The target was a YlbF family regulator from Bacillota.

Target sequence: MDLVSKARELGIEISKSDKFIEYKNLYNQVYKDEKNKEMIDDFRKKVVDYQLNYANKGKESEEELKKLENLQNIMMMNQDLGKFLIAETNFSIELKDIYEAIEKELELE

Starting nanobody, numbered sequentially along the chain: QLQLVESGGGLVQAGGSMRLSCAASYNIEFMIMGWHRQAPGKQRELVAKIYVDNTVYADSVKGRFTISRDNTKNTVYLQMNSLKVEDTAVYYCAAGYPYLMETYWGQGTQVTVSS

Backbone model:
């Protein structure tokens, strides 16, 4: 079996995982609501803006970071957004663990 | 801003148990909390992490260590059982929000396992 075929098999197994299925269902549910979509998109833009203006320039801004932390906490307390953000984070954790398992086998000396 | 203070480390015999605590200065309910460790001369490695009710463990500690949290006390715990000499390290508490690149670290607590 070639590498691409093995990668496809992994993709199929990931798509069957409970974390992906929950993420997919909540994604479709949330993105049908334009208000929820706008809130998620706005938050992501603000995170990117913070990275460009502070983190990538080696700067610290406790004030701006607090604003983002507060916004994320407010979104987490919203029933629809909170469930989606939790599911997205859980799936991201699963993917990160999978990528790290692959990287461990590719160690260079 | 967010301050993390570890406690509970010390000297313990192999086969023993120890519980580490990490007190946060404010609400950690929706943060990813974790324990990392660094043995002398080695890279810091993930031991365990918890997000809401999702837990992940390094293979080397599965079945022996348990991460937990008490949101009313803003505290995360690492229960370490069946300790081995190779568990000797400085243990660091870490916290971060899922979508932010910023991660908060404690100063660390030494765990020394003697045979």
């Amino acid at each position: 079996m070639d590498l691409v075929s093995k990668a496809r098999e992994l993709g199929i197994e990931i798509s069957k995982s409970d974390k992906f299925i929950e993420y997919k269902n909540l994604y479709n549910q949330v993105y049908k609501d334009e208000k929820n979509k706008e809130m998620i998109d706005d938050f992501r833009k603000k995170v990117v803006d913070y990275q460009l203006n502070y983190a990538n320039k080696g700067k610290e801004s406790e004030e701006e970071l607090k604003k983002l932390e507060n916004l994320q906490n407010i979104m987490m307390m919203n029933q629809d957004l909170g469930k989606f953000l939790i599911a997205e984070t859980n799936f991201s954790i699963e993917l990160k663990d999978i990528y790290e398992a692959i990287e461990k086998e590719l160690e260079l000396e | 801003q967010l301050q993390l203070v570890e406690s509970g480390g010390g000297l313990v015999q192999a086969g023993g148990s120890m519980r580490l605590s990490c007190a946060a200065s404010y609400n950690i309910e929706f943060m990813i909390m974790g324990w990392h460790r660094q043995a002398p001369g080695k890279q810091r490695e993930l031991v365990a992490k918890i997000y809401v009710d999702n837990t992940v463990y390094a293979d080397s500690v599965k079945g022996r260590f348990t991460i937990s949290r008490d949101n009313t006390k803003n505290t995360v715990y690492l229960q370490m059982n069946s300790l081995k000499v190779e568990d000797t390290a400085v243990y660091y508490c870490a916290a971060g929000y899922p979508y932010l690149m910023e991660t908060y670290w404690g100063q660390g607590t030494q765990v020394t396992v003697s045979s």

All structures and effects on binding described here were computed from predicted complexes, and none was measured.

The first variant put aspartate in place of the binder's Asn54, which was predicted to leave it a weaker binder. In CDR2, Asn54 had packed against target Asn90 and formed a hydrogen bond with it. The variant could not be placed reliably, but trading a hydrogen-bond donor for a negative charge may have spoiled that pairing.

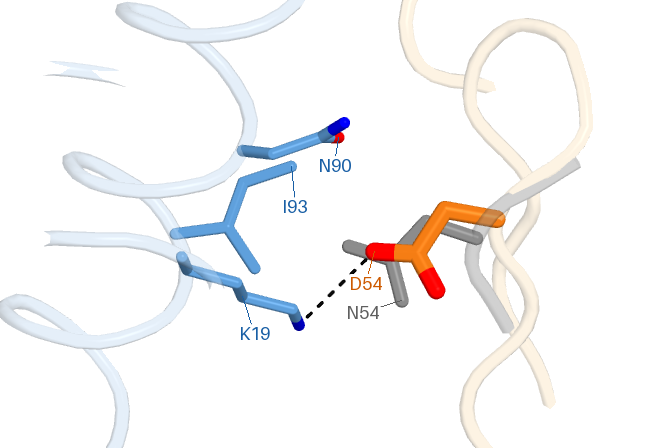
Aspartate (orange) in place of Asn54 (gray), with target Lys19, Asn90 and Ile93 in blue. These views use one predicted model apiece and draw its polar contacts as dashes; the text follows the consensus of the predictions, so the two can differ.

The starting design remained the incumbent, the best so far, and a variant with methionine in place of Tyr51 was predicted to bind far less strongly. The CDR2 tyrosine had rested on Ile86, Thr89 and Ile93, along one face of a target helix. No dependable arrangement emerged with methionine, whose flexible chain probably substituted poorly for a broad, rigid ring.

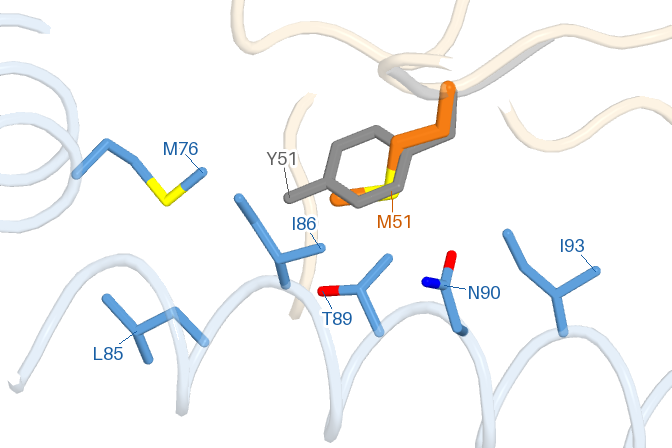
Methionine in place of Tyr51, overlaid on the earlier pose with target Ile86, Thr89 and Ile93.

With isoleucine in place of Phe30 and arginine in place of Tyr99, the nanobody ended up a far weaker binder in prediction. Its Phe30, in CDR1, had lain against target Met76, and its Tyr99, in CDR3, against target Phe43. The variant's position was uncertain, and with two rings removed together, neither edit could be blamed alone.

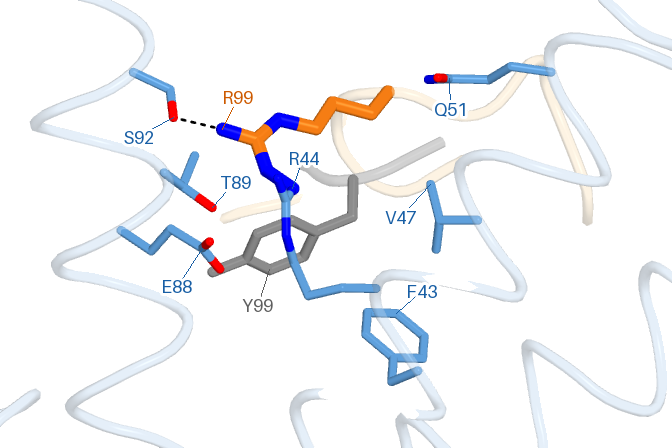
Arginine in place of Tyr99, with target Phe43, Val47 and Thr89.

Benchmarked against the incumbent, a variant with glutamate in place of Tyr97 ranked far lower for predicted binding. This CDR3 tyrosine had only grazed target Glu69, so lost contact hardly explained the drop. Repulsion between the two glutamates was plausible, although the modelled complex was too uncertain to confirm it.

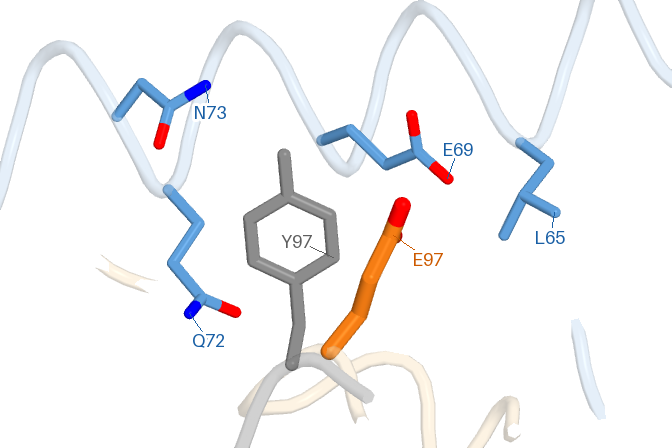
Glutamate in place of Tyr97, overlaid on the earlier pose with target Leu65 and Glu69.

Between the incumbent and a variant with asparagine in place of Val56, the better predicted binder was the variant, so Asn56 was carried forward. Both side chains at this CDR2 position merely brushed target Ile93 and Asp97, leaving the gain unexplained by contacts. A polar amide may have suited the edge of the interface better.

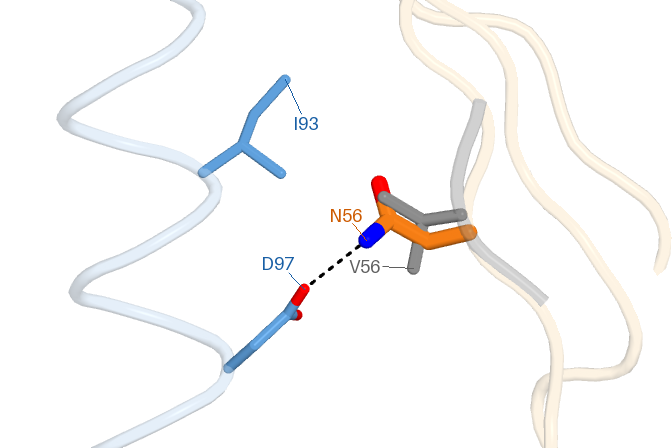
Asparagine in place of Val56, with target Ile93 and Asp97.

Putting glutamate in place of Asn54 was predicted to leave the nanobody a far weaker binder. Glutamate still lay against target Asn90, but the hydrogen bond was gone. Both acids had now fared worse here, suggesting a preference for the neutral amide.

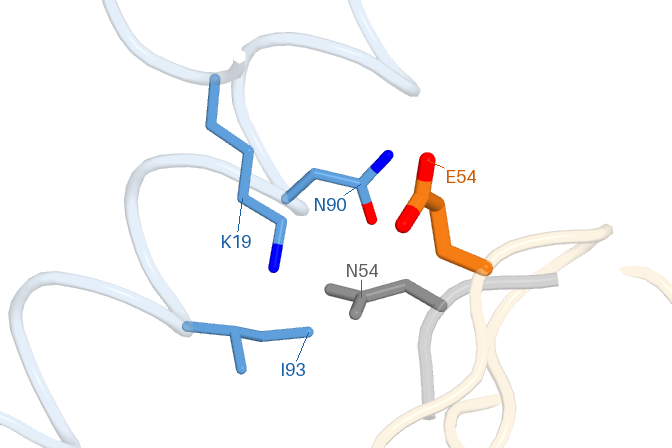
Glutamate in place of Asn54, with target Lys19, Asn90 and Ile93.

When glycine in place of Tyr51 was assessed, computed binding fell far below the incumbent's. The model gave no trustworthy placement, and glycine had no side chain with which to cover target Ile86, Thr89 and Ile93. As with methionine, the missing ring was the likely cause.

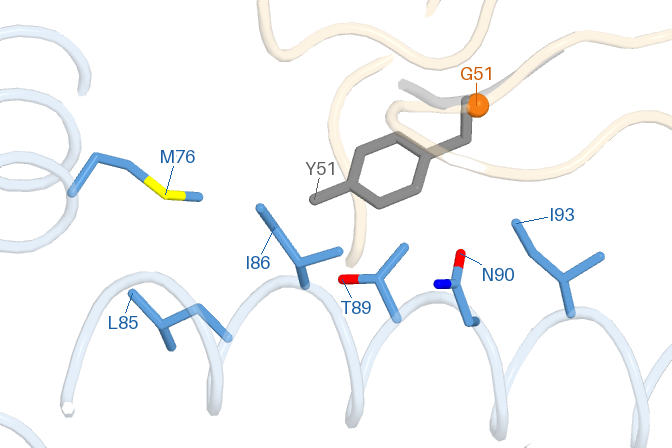
Glycine in place of Tyr51, overlaid on the earlier pose with target Ile86, Thr89 and Ile93.

Given leucine in place of Phe30, the nanobody was expected to bind much like the incumbent. Leucine preserved the contact with target Met76 and also reached target Gln72, so a nonaromatic hydrophobic side chain apparently sufficed. The incumbent kept Phe30.

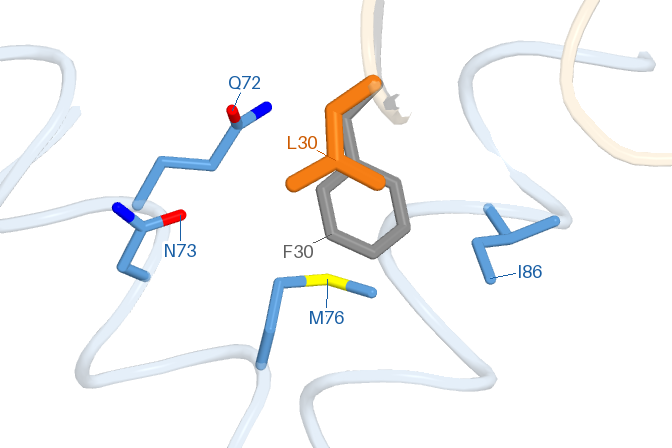
Leucine in place of Phe30, with target Gln72 and Met76.

A variant with phenylalanine in place of Tyr51 and glutamine in place of Glu102 ranked above the incumbent for predicted binding, and both edits were retained. Phenylalanine covered the same three target residues as tyrosine, while binder position 102, in CDR3, exchanged a faint contact with target Ala55 for one with target Glu60.

Elsewhere, binder Ile32 gained packing against target Thr89, and binder Tyr104 gained packing and a hydrogen bond with Glu60, in a target loop. Removing a negative charge may have eased the approach to that acidic residue, but this variant alone could not separate the two edits.

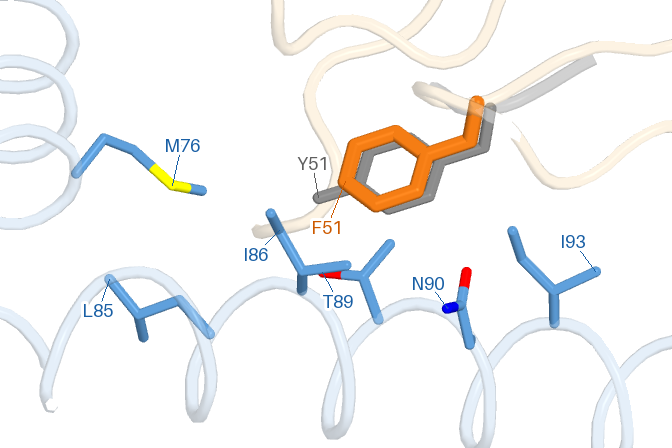
Phenylalanine in place of Tyr51, with target Ile86, Thr89 and Ile93.

Of the new incumbent and a variant with tryptophan in place of Phe51, the incumbent was by far the better predicted binder. Tryptophan held on to target Ile86 and Thr89 but lost Ile93. Binder Val52 also left target Ile86, and binder Gln1 and Tyr26 lost their hydrogen bonds to target Glu62. The larger ring seemed to unsettle the fit, which new contacts with target Leu65 and Asn73 did not offset.

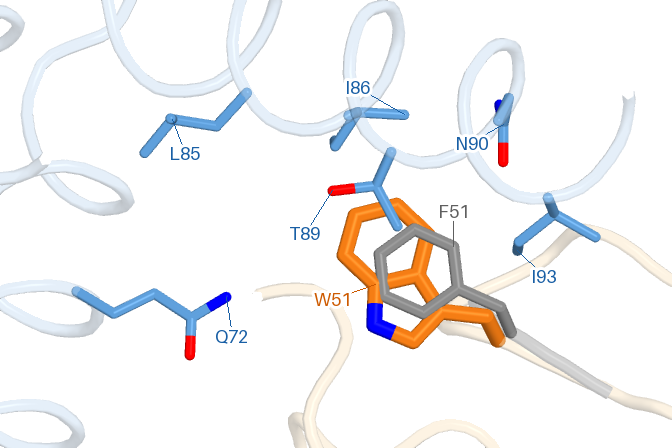
Tryptophan in place of Phe51, with target Ile86, Thr89 and Ile93.

Introducing leucine in place of Ile32 and tryptophan in place of Val52 left a weaker predicted binder. Leucine, in CDR1, kept target Ile93 but lost Thr89, whereas tryptophan kept target Ile86 and added Met76. Binder Gln1 and Tyr26 moved from target Glu62 to Glu60, and binder Tyr99 lost target Leu68. Either edit could have driven this rearrangement.

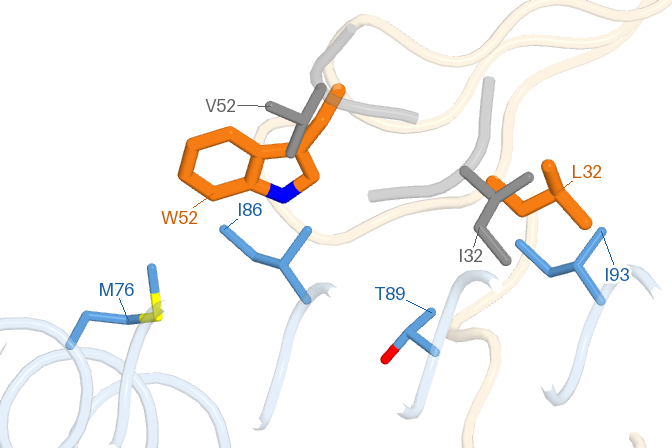
Leucine in place of Ile32 and tryptophan in place of Val52, with target Met76, Ile86, Thr89 and Ile93.

A variant with tyrosine back in place of Phe51 was predicted to bind about as strongly as the incumbent, which kept Phe51. Both rings covered target Ile86, Thr89 and Ile93, although with tyrosine, binder Ile32 lost its contact with target Thr89. The hydroxyl thus seemed to matter little, pointing to binder Gln102 as the likelier source of the earlier paired gain.

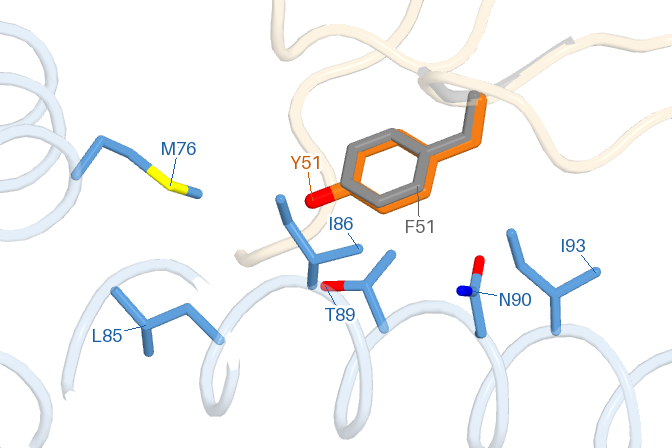
Tyrosine in place of Phe51, with target Ile86, Thr89 and Ile93.

With threonine in place of Phe51, predicted binding ended up far weaker. The variant found no convincing position, and its short, polar side chain presumably could not span target Ile86, Thr89 and Ile93. Of the residues tried here, only those with a single six-membered ring had fared well.

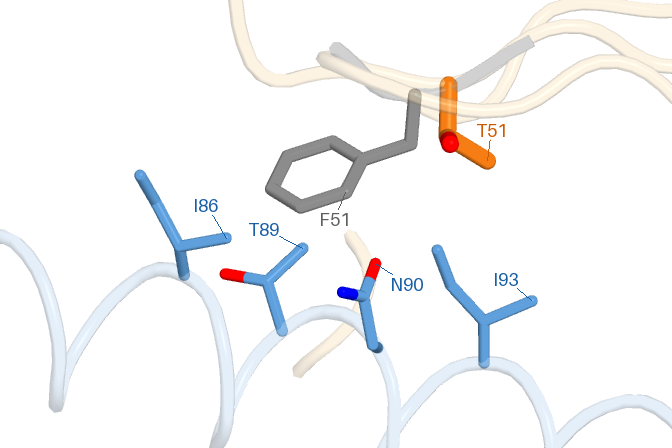
Threonine in place of Phe51, with target Ile86, Thr89 and Ile93.

Set against the incumbent, a variant with asparagine in place of Lys49 ranked lower for computed binding. The CDR2 lysine had formed a salt bridge with target Asp97, whereas the shorter, neutral asparagine made no consistent contact. Binder Phe51 also lost target Ile93, and binder Tyr26 its hydrogen bond to target Glu62, suggesting that the charge pair helped seat the wider interface.

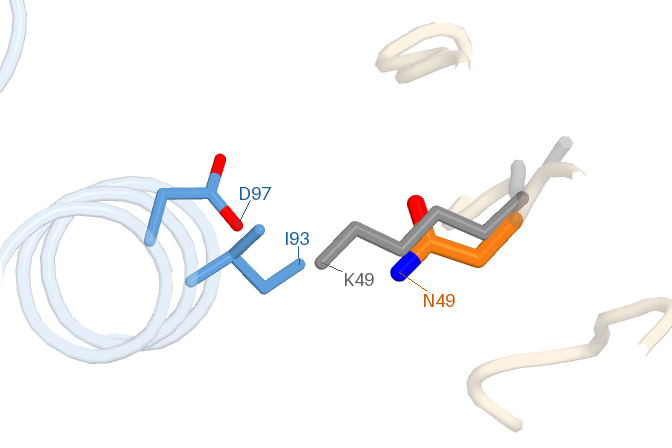
Asparagine in place of Lys49, with target Ile93 and Asp97.

Between the incumbent and a variant with asparagine in place of Phe30, the stronger predicted binder was the incumbent. Asparagine still met target Met76 and formed a hydrogen bond with target Asn73, while binder Tyr97 gained contacts with target Gln72 and Asn73. However, both hydrogen bonds to target Glu62 disappeared, as did the packing of binder Ile32 against target Thr89. The new polar contacts apparently could not replace the hydrophobic cover of phenylalanine or leucine.

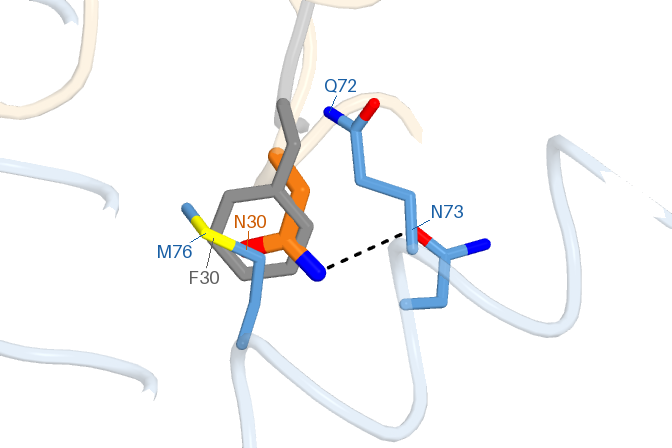
Asparagine in place of Phe30, with target Gln72, Asn73 and Met76.

Putting aspartate in place of Met101 was predicted to make the nanobody a stronger binder, and this variant became the incumbent. Neither residue at this CDR3 position touched the target consistently, so contacts offered no explanation. Aspartate may have suited an exposed site or favored a useful loop shape.

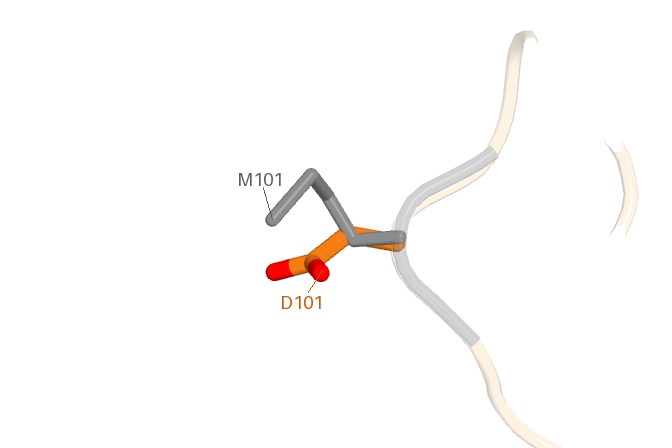
Aspartate in place of Met101, with no target residue near enough to be drawn.

When valine in place of Lys49 and tryptophan in place of Tyr99 were assessed together, modelled binding was far weaker than the incumbent's. The binder shifted, and valine met target Val48, with the salt bridge to target Asp97 gone. Tyrosine had nestled among target Phe43, Val47, Leu68 and Gln72; tryptophan instead touched target Phe43, Met75 and Thr89, forming a hydrogen bond with the last. Other losses included the hydrogen bond between binder Asn54 and target Asn90. Removing the lysine had been costly before, but tryptophan's share remained unknown.

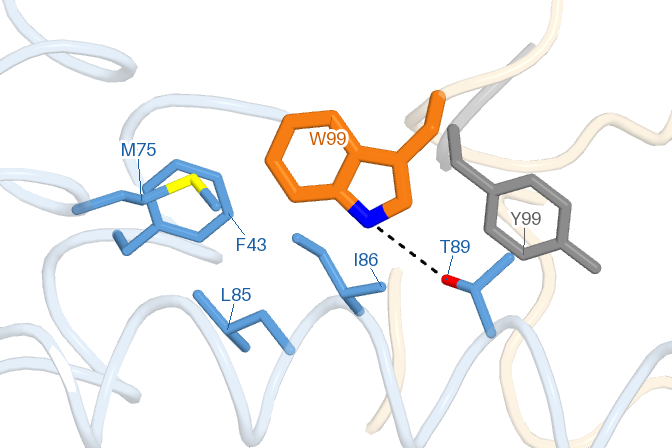
Tryptophan in place of Tyr99, with the earlier binder overlaid on the new pose beside target Phe43, Met75 and Thr89.

With glycine in place of Tyr99, the nanobody ended up a weaker predicted binder. The ring's packing gave way to glancing contacts with target Val47 and Gln51, and binder Tyr104 lost its hydrogen bond to target Glu60. Binder Leu100 picked up target Val47 and Gln51, and binder Asp101 made a backbone hydrogen bond with the latter, perhaps compensating in part.

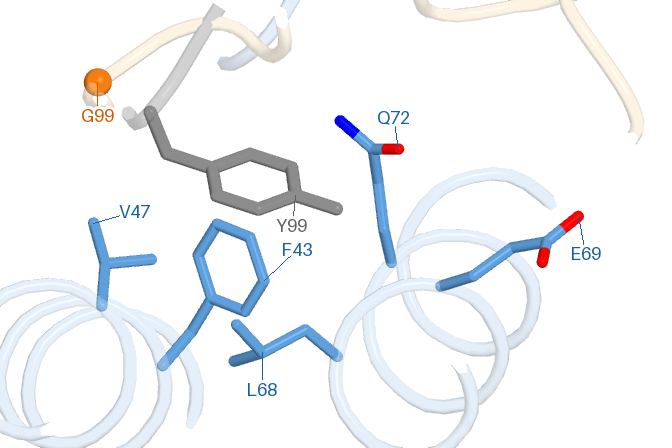
Glycine in place of Tyr99, with target Phe43, Val47, Leu68 and Gln72.

The best design overall carried phenylalanine in place of Tyr51, asparagine in place of Val56, aspartate in place of Met101 and glutamine in place of Glu102. It ranked far above the start for predicted binding, and its interface was modelled with confidence.

Final sequence: QLQLVESGGGLVQAGGSMRLSCAASYNIEFMIMGWHRQAPGKQRELVAKIFVDNTNYADSVKGRFTISRDNTKNTVYLQMNSLKVEDTAVYYCAAGYPYLDQTYWGQGTQVTVSS

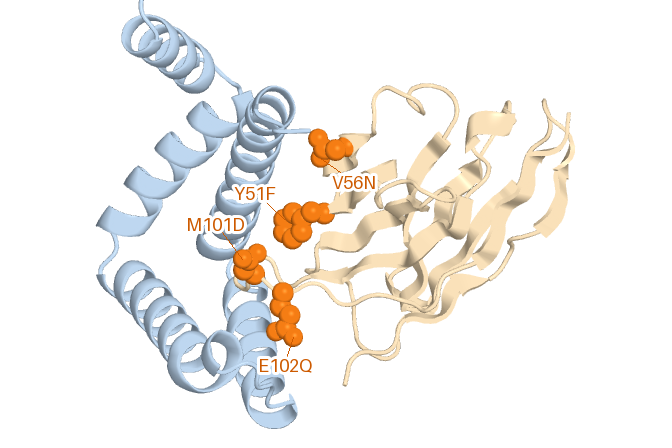
The final complex, with the target pale blue, the binder pale orange and the side chains that differ from the start as orange spheres.

The predictions favored a binder that covered target Ile86, Thr89 and Ile93 with phenylalanine or tyrosine at position 51, supported by its own Ile32, Val52 and Pro98. Beside this patch, they favored binder Lys49 for the salt bridge to target Asp97 and binder Asn54 for the hydrogen bond to target Asn90. Target Met76 was best served by phenylalanine or leucine at binder position 30, and the surface around target Phe43 by tyrosine at binder position 99. Hydrogen bonds from binder Gln1 and Tyr26 to target Glu62, and from binder Tyr104 to target Glu60, extended the interface.

Polar side chains were favored at binder positions 56, 101 and probably 102, where direct contact was slight or absent. The edits to avoid, by these predictions, were acids at binder positions 54 and 97, asparagine at 30, small, flexible or oversized residues at 51, and removal of the charge at 49 or the ring at 99.